Tuning a minibinder against ribosomal RNA small subunit methyltransferase D

The surface covered by the binder was a patch of helix and loop, with an exposed phenylalanine and methionine in the middle, charged side chains around them and a glycine-rich loop to one side. It belonged to ribosomal RNA small subunit methyltransferase D from Gammaproteobacteria, and the binder was a helical miniprotein of 81 residues. All structures were computed, and every change in binding reflected a model's assessment of the predicted interface, with nothing measured.

Target sequence: MKSRSELRIIGGQWRGRRLSFTAAEGLRPTLDRYRETLFNWLMFDVEGARCLDLFAGSGALGLEALSRGARYVDFVDANKQVTQSIRQHLQTLACTRARVHHLPAQTWLKQQAECAAEPYDLIFLDPPFHQDLLQPCLYLLEYGGFIGPNTKLYLEAESDFPPAQLPEHWRILKQKTAKNKIFLLLECPQPRTLQGKSVT

Starting binder: GQPITPWQLRGIEKFIDRLDKFAKEKLILVYDREMRRRTIKLLEDKARNGELDTEEAFEAMYELVAEYLEDKEARRRAAAQ

In silico complex, binder last:
């Protein structure tokens, strides 16, 4: 008997839509109530926003943002079946306000930084529980030009995540602790760049 | 999304009247003309998506918006120090 997983869109224009994917992909979307909490925190930030879903998984965060009026979402995931699933969901929803990238997060960020990246308004970070992926991506996000002073970042991490792993100049706007996870809304009001390399 | 019903339009008007008074009484300076317009659009979009169909939904939304504005105002005041 095969296990079926389902993503439900909670609010916005696709409210109540259900999107299926196979549990064999190992995907576990963020629980509906935590997604609802996040988008309550972002109630005035999603409309018109350019968003990055850097470890997209099922696409739950990026798809919810699109449903709630985001201008555009870049979805990034290293897994081919994951990115194909997100593309199919976008087709089912008749949505053209997105692009799906089948690349590891670090590789994608390095390529985009070379193209004079512009800041995102919202960045979603739900990396696998291998903390080794997070630190390099935080560095690339800030110094690669993906973060502006008004950018908000959402981070899902293990409940024992030490906040000291965040750069000291970043600020926590909101946090919520659940059974085995911590959910953080972050900002970087004075983002740093590679000025010594790109000033000329 | 669905057309906004007359009941929802009246609910939005009452919501905004209440919020205008709240912001004036509490001196919520971040609730400027632009924030007011964005709040109206937020409510209209939620109405079109069936998210503002009851008095309880309006009241829950009011509590969320008021809390958001108070938090944003507190952060503005702290940054002005």
């Amino acid at each position: 008997m095969k296990s079926r997983s389902e993503l439900r869109i909670i609010g916005g224009q696709w409210r109540g839509r259900r999107l299926s994917f196979t549990a064999a992909e190992g995907l576990r979307p963020t629980l509906d109530r935590y997604r609802e909490t996040l988008f309550n925190w972002l109630m005035f930030d999603v409309e018109g926003a350019r968003c990055l879903d850097l470890f997209a998984g099922s696409g739950a965060l990026g798809l919810e943002a699109l449903s709630r009026g985001a201008r555009y979402v870049d979805f990034v995931d290293a897994n081919k079946q994951v990115t194909q699933s997100i593309r199919q969901h976008l087709q089912t929803l008749a949505c053209t306000r997105a692009r799906v990238h089948h690349l590891p997060a670090q590789t994608w960020l390095k390529q985009q930084a070379e193209c004079a990246a512009e800041p995102y308004d919202l960045i979603f970070l739900d990396p696998p529980f291998h903390q080794d992926l997070l630190q390099p991506c935080l560095y690339l996000l800030e110094y690669g030009g993906f973060i502006g002073p008004n950018t908000k970042l959402y981070l899902e991490a293990e409940s024992d995540f030490p906040p000291a792993q965040l750069p000291e100049h970043w600020r926590i706007l909101k946090q919520k602790t659940a059974k085995n996870k911590i959910f953080l809304l972050l900002e970087c009001p004075q983002p740093r760049t590679l000025q010594g390399k790109s000033v000329t | 999304g669905q057309p906004i019903t007359p009941w929802q339009l009246r609910g939005i008007e009452k919501f905004i009247d209440r919020l205008d008074k709240f912001a004036k009484e509490k001196l919520i300076l971040v609730y400027d003309r632009e924030m007011r317009r964005r709040t109206i659009k937020l409510l209209e979009d939620k109405a079109r998506n069936g998210e503002l169909d009851t008095e309880e939904a309006f009241e829950a939304m009011y509590e969320l918006v008021a809390e958001y504005l108070e938090d944003k105002e507190a952060r503005r005041r702290a940054a002005a120090q």

At the start, the binder surrounded the target's F44 with M35, R38, T39 and L42 from helix 2, and V65 and Y68 from helix 3. R38 also hydrogen-bonded to the backbone of F44, while L42 reached the target's M43. Further out, the binder's K41 formed a salt bridge with the target's E47, and its L64 rested on the target's N40. The binder's N49 and E51 met the glycine-rich loop at G12 and R15. Each mutant was built on the running best and compared with it, and mutations always refer to binder positions.

1. The mutant K41S+L64V+Y68M showed a large decrease in predicted affinity. Before the change, K41 in helix 2 had paired with the target's E47, while L64 and Y68 in helix 3 lay against the target's N40 and F44. Serine removed a charge, valine shortened a hydrophobic side chain, and methionine replaced a flat ring with a flexible chain. No reliable complex was predicted, so there were no new contacts to inspect and no way to apportion the loss. The starting design remained the running best.

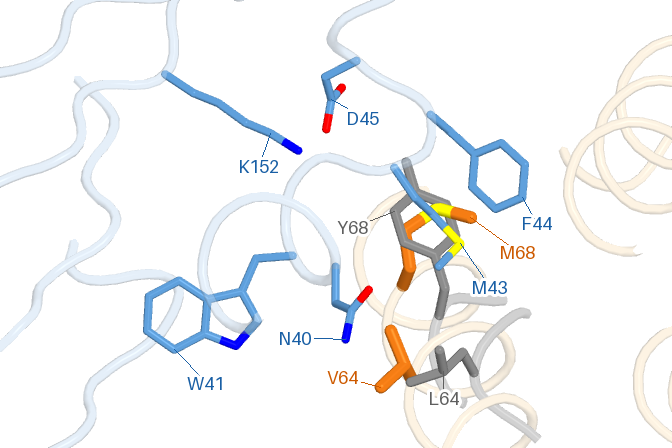
Y68M and L64V near the target's N40, M43 and F44, with old side chains in gray, new ones in orange and target residues in blue. The close-ups each come from a single predicted structure, whose polar contacts are dashed; a bond that most other predictions lack is treated as absent in the text.

2. With G50N+L64Q+R75H, predicted binding was weaker, and the mutant was set aside. In the loop between helices 2 and 3, N50 made a backbone hydrogen bond to the target's R15, which glycine had only grazed. In helix 3, Q64 merely brushed the target's N40 and M43, whereas leucine had sat firmly against N40. H75 was as marginal at the target's L173 as arginine had been. The looser fit at position 64 was a plausible cause, though it was not tested alone.

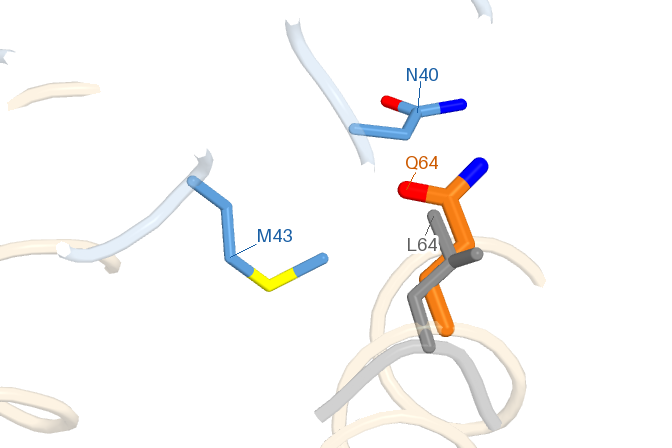
L64Q beside the target's N40 and M43.

3. The single mutation E51K had a strongly negative predicted effect and was rejected. This loop glutamate had hydrogen-bonded to the backbone of the target's G12 and lain against R15. With lysine, the model could not place the binder with confidence. A carboxylate can accept a hydrogen bond from a backbone amide and is comfortable beside arginine, while lysine offers neither advantage, which probably explained the loss.

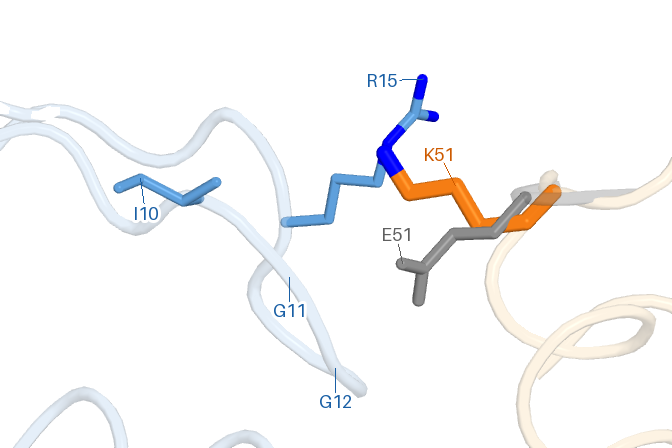
E51K overlaid on the earlier design's pose, near the target's G11, G12 and R15.

4. Predicted affinity increased with M61R. The methionine in helix 3 had made no consistent contact with the target, but arginine formed a hydrogen bond to the target's N40. Its long side chain ends in hydrogen-bond donors, which suit an asparagine, so the gain likely came from putting an idle position to use. This mutant became the running best.

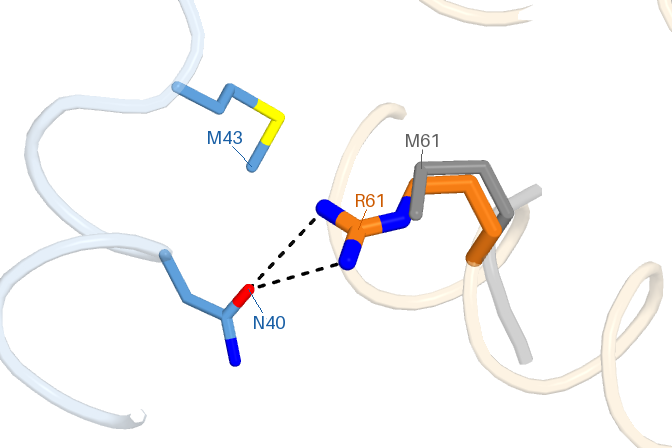
M61R with the target's N40 and M43.

5. The combination R38K+E51A+L64F was expected to reduce affinity sharply. It disturbed R38 of helix 2 at the target's F44, E51 of the loop at G12 and R15, and L64 of helix 3 at N40, and no dependable pose emerged. Lysine kept the charge of arginine without its broad guanidinium group, alanine had no side-chain hydrogen bond to offer, and phenylalanine added bulk. Any of these could have contributed, and none was kept.

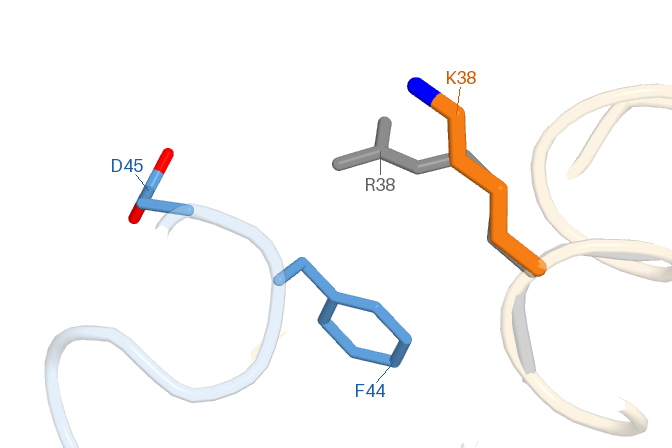
R38K overlaid on the earlier design's pose, next to the target's F44 and D45.

6. For R38L+E51D+R61Y, predicted binding was much weaker. The original residues had hydrogen-bonded to the target's F44 backbone, G12 backbone and N40, respectively, and the mutant had no convincing bound arrangement. Leucine could not supply the bond at position 38, aspartate kept the charge at 51 with less reach, and tyrosine displaced the newly gained arginine. Whether aspartate alone would have been tolerated stayed open, and the running best was unchanged.

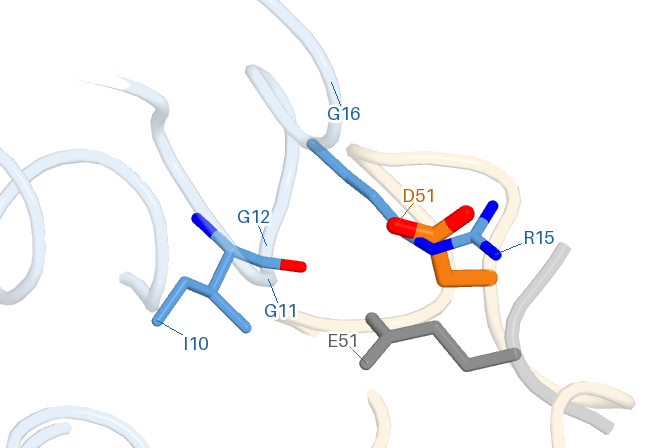
E51D overlaid on the earlier design's pose, near the target's G12 and R15.

7. A large drop in predicted affinity followed G50W+E51D+Y68D, which was discarded. In the running best, G50 made a backbone hydrogen bond to the target's R15, E51 held the same loop, and Y68 covered the target's M43 and F44. The mutant's placement was too uncertain to yield contacts. Tryptophan may have strained a loop that relied on glycine's flexibility, and a small, charged aspartate seemed a poor cover for hydrophobic side chains, but neither effect could be separated from the shortening of E51.

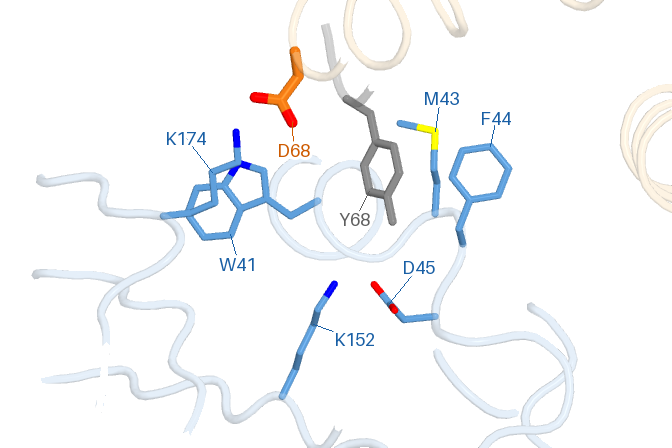
Y68D overlaid on the earlier design's pose, among the target's W41, M43, F44 and K174.

8. On its own, R38Y was expected to reduce affinity greatly. From helix 2, arginine had both leaned on the target's F44 and hydrogen-bonded to its backbone, and with tyrosine the model found no credible pose. An aromatic ring might seem a natural partner for phenylalanine, but it apparently could not reproduce the reach and hydrogen-bond geometry of arginine. R38 stayed.

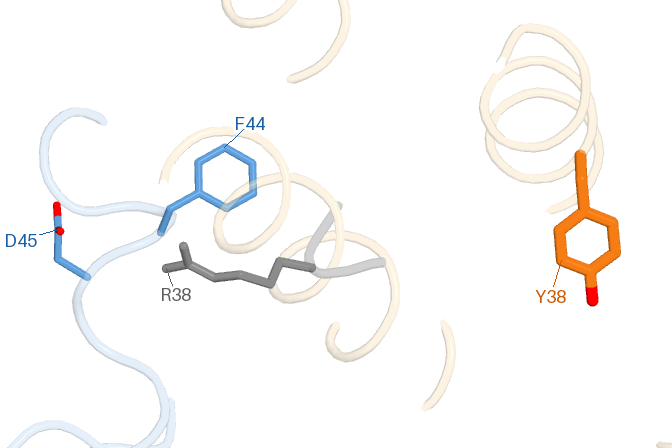
R38Y overlaid on the earlier design's pose, beside the target's F44 and D45.

9. Predicted affinity was essentially unchanged by D17K. This position lay in helix 1, and neither aspartate nor lysine made a lasting contact with the target. The charge reversal was presumably tolerated because it happened away from the interface. It was not carried forward.

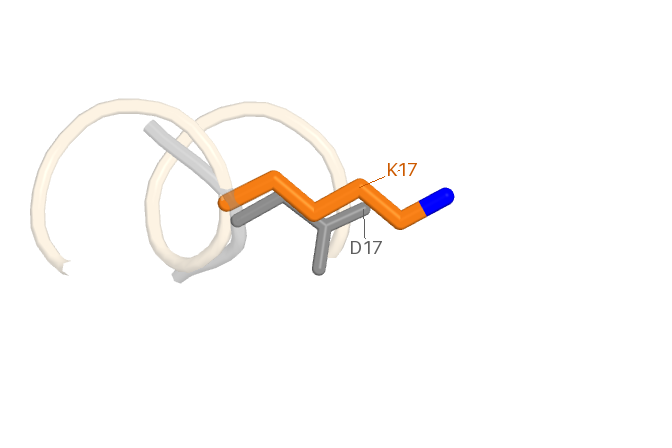
D17K, with no target residue near enough to be drawn.

10. The predicted effect of L42Y+N49D+E51K was strongly negative. In helix 2, L42 had nestled against the target's M43 and F44 and N49 against G12, with E51 in the following loop engaging G12 and R15. No trustworthy complex remained. E51K had already caused a large predicted loss alone, so this rejected mutant said little about the bulkier tyrosine or the added aspartate.

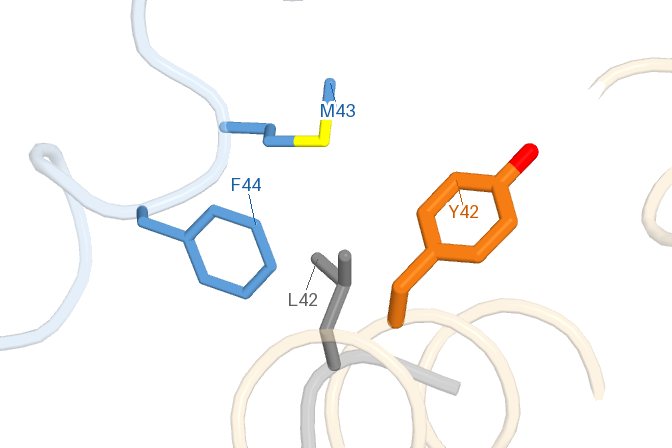
L42Y overlaid on the earlier design's pose, against the target's M43 and F44.

11. Predicted binding was stronger with G11Q+L27K+N49H. Binder positions 11, in helix 1, and 27, in a loop, had no persistent target contact before or after. In helix 2, H49 retained the contact of asparagine with the target's G12 and extended it to Q13. A flat imidazole ring could plausibly cover more of this exposed loop, although the other mutations might have helped through the binder's own fold. With no single mutant to settle the credit, all three entered the running best alongside M61R.

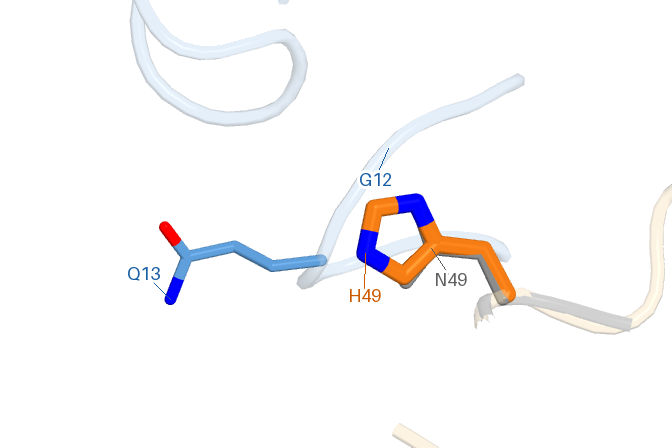
N49H beside the target's G12 and Q13.

12. The mutant R38E+L42Q+Y68E brought a steep decrease in predicted affinity. E38 lost the hydrogen bond and packing at the target's F44 and only skimmed E47. Q42 traded hydrophobic contact with M43 and F44 for a hydrogen bond to the M43 backbone. E68 still met F44, also reached W41 and M43, and formed a salt bridge with the target's K174. Elsewhere, the binder's T39 left F44 as its L69 and K72 moved onto it, its V65 met M43, and its D45 and K46 drew away from like charges on the target. The interface appeared to have shifted toward helix 3, with new contacts that did not make up for the weakened hold of helix 2. The mutant was dropped.

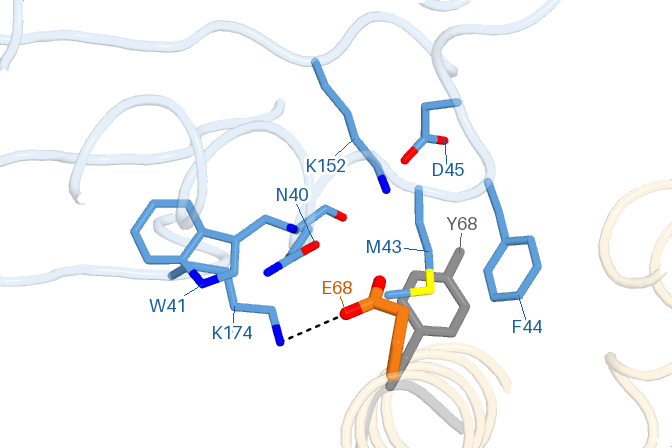
Y68E among the target's W41, M43, F44 and K174.

13. With K41R+G50H+E51R, predicted binding became far weaker, leaving the running best in place. R41 preserved the salt bridge to the target's E47, but H50 lost the backbone hydrogen bond to R15. R51 gave up the bond to G12 and put a positive charge near R15, although it found a salt bridge with the target's E36. The binder's H49 also came away from G12 and Q13, and its R75 approached the like-charged K152 of the target. Release of the glycine-rich loop was the likeliest explanation, consistent with the earlier result for E51K alone.

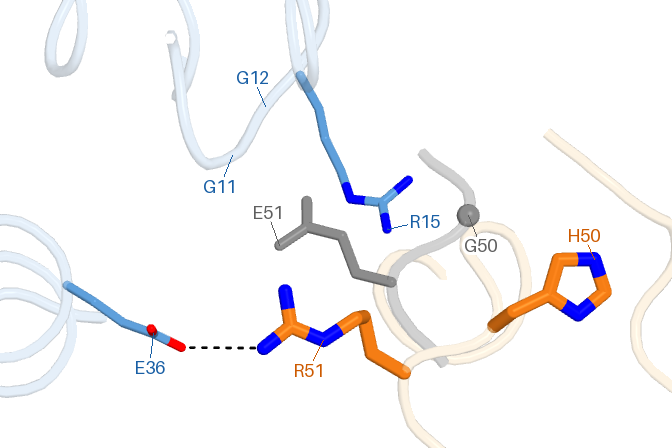
E51R and G50H near the target's G12, R15 and E36.

14. The predicted effect of D71N was large and negative. In the running best, this helix 3 aspartate formed a salt bridge with the target's K174, whereas asparagine made only glancing contact. A new backbone hydrogen bond from the binder's H49 to the target's R15 did not compensate. Because the two side chains are nearly the same size, the result pointed to the negative charge as the important feature, and D71 was retained.

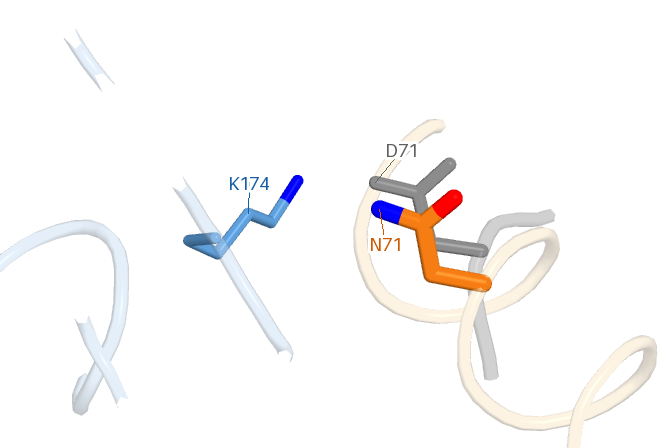
D71N facing the target's K174.

15. Predicted affinity decreased with R38F, so arginine was kept. Phenylalanine in helix 2 still lay against the target's F44, but it could not hydrogen-bond to the backbone there. This suggested that packing supplied only part of what arginine contributed. The loss was milder than with tyrosine, but the two were tested on different backgrounds, and the contacts did not explain the gap.

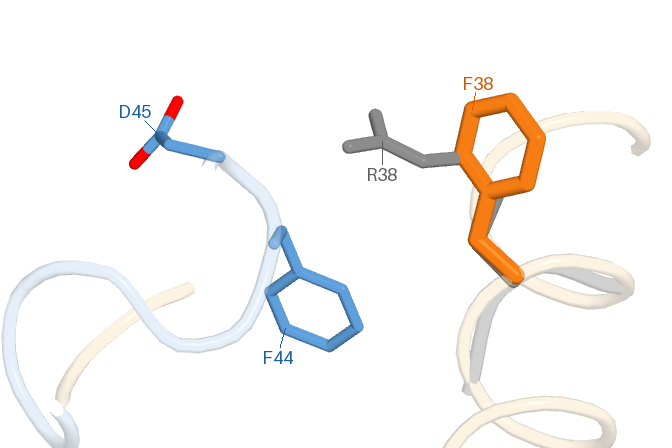
R38F next to the target's F44 and D45.

16. The mutation E67Q left predicted binding about the same. The helix 3 glutamate had been only in faint contact with the target's K174, and glutamine had no regular contact at all. Compared with D71N, this suggested that an acidic residue near that lysine mattered mainly when placed to form a salt bridge. The mutation was not adopted.

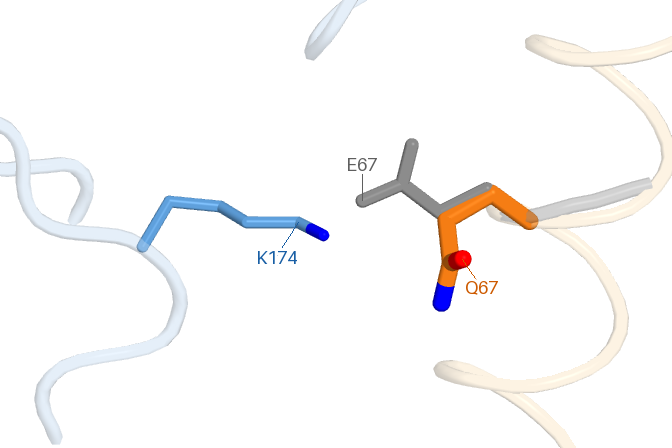
E67Q near the target's K174.

The best design overall was therefore mutant 11, carrying G11Q+L27K+N49H+M61R. Its predicted binding was far stronger than that of the starting design, and its interface was modelled with confidence.

Final binder: GQPITPWQLRQIEKFIDRLDKFAKEKKILVYDREMRRRTIKLLEDKARHGELDTEEAFEARYELVAEYLEDKEARRRAAAQ

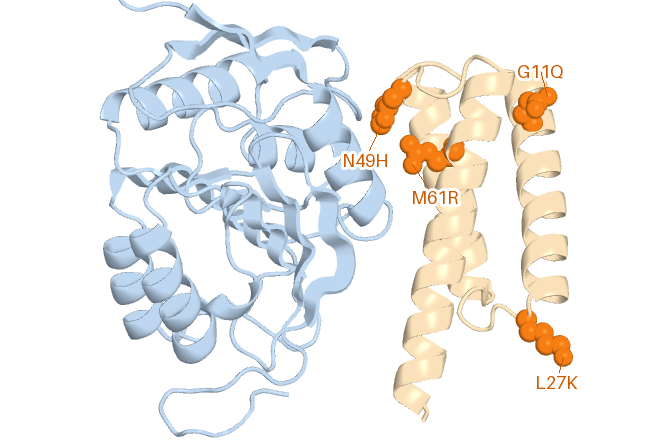
The whole final complex, with the target in pale blue, the binder in pale orange and the side chains that differ from the start as orange spheres.

The predictions favored a binder that enclosed the target's F44 and neighboring M43 with largely nonpolar surfaces, supplied here by M35, T39, L42 and Y68, though these were never tested singly. Around that center, the clearest preferences were for arginine at binder position 38 to bond to the F44 backbone, glutamate at 51 to meet G12 and R15, aspartate at 71 to pair with K174, and arginine at 61 to reach N40. With less direct support, they favored histidine at 49, glycine at 50, leucine at 64 and a positive charge at 41 opposite the target's E47.

The changes to avoid, according to the predictions, were an aromatic ring at 38, a positive charge at 51 and loss of the negative charge at 71. Mutants that made the cover over F44 more polar also fared badly, even when they gained a salt bridge. Predicted affinity rose when contacts were added at the rim while the central packing and its polar anchors stayed intact.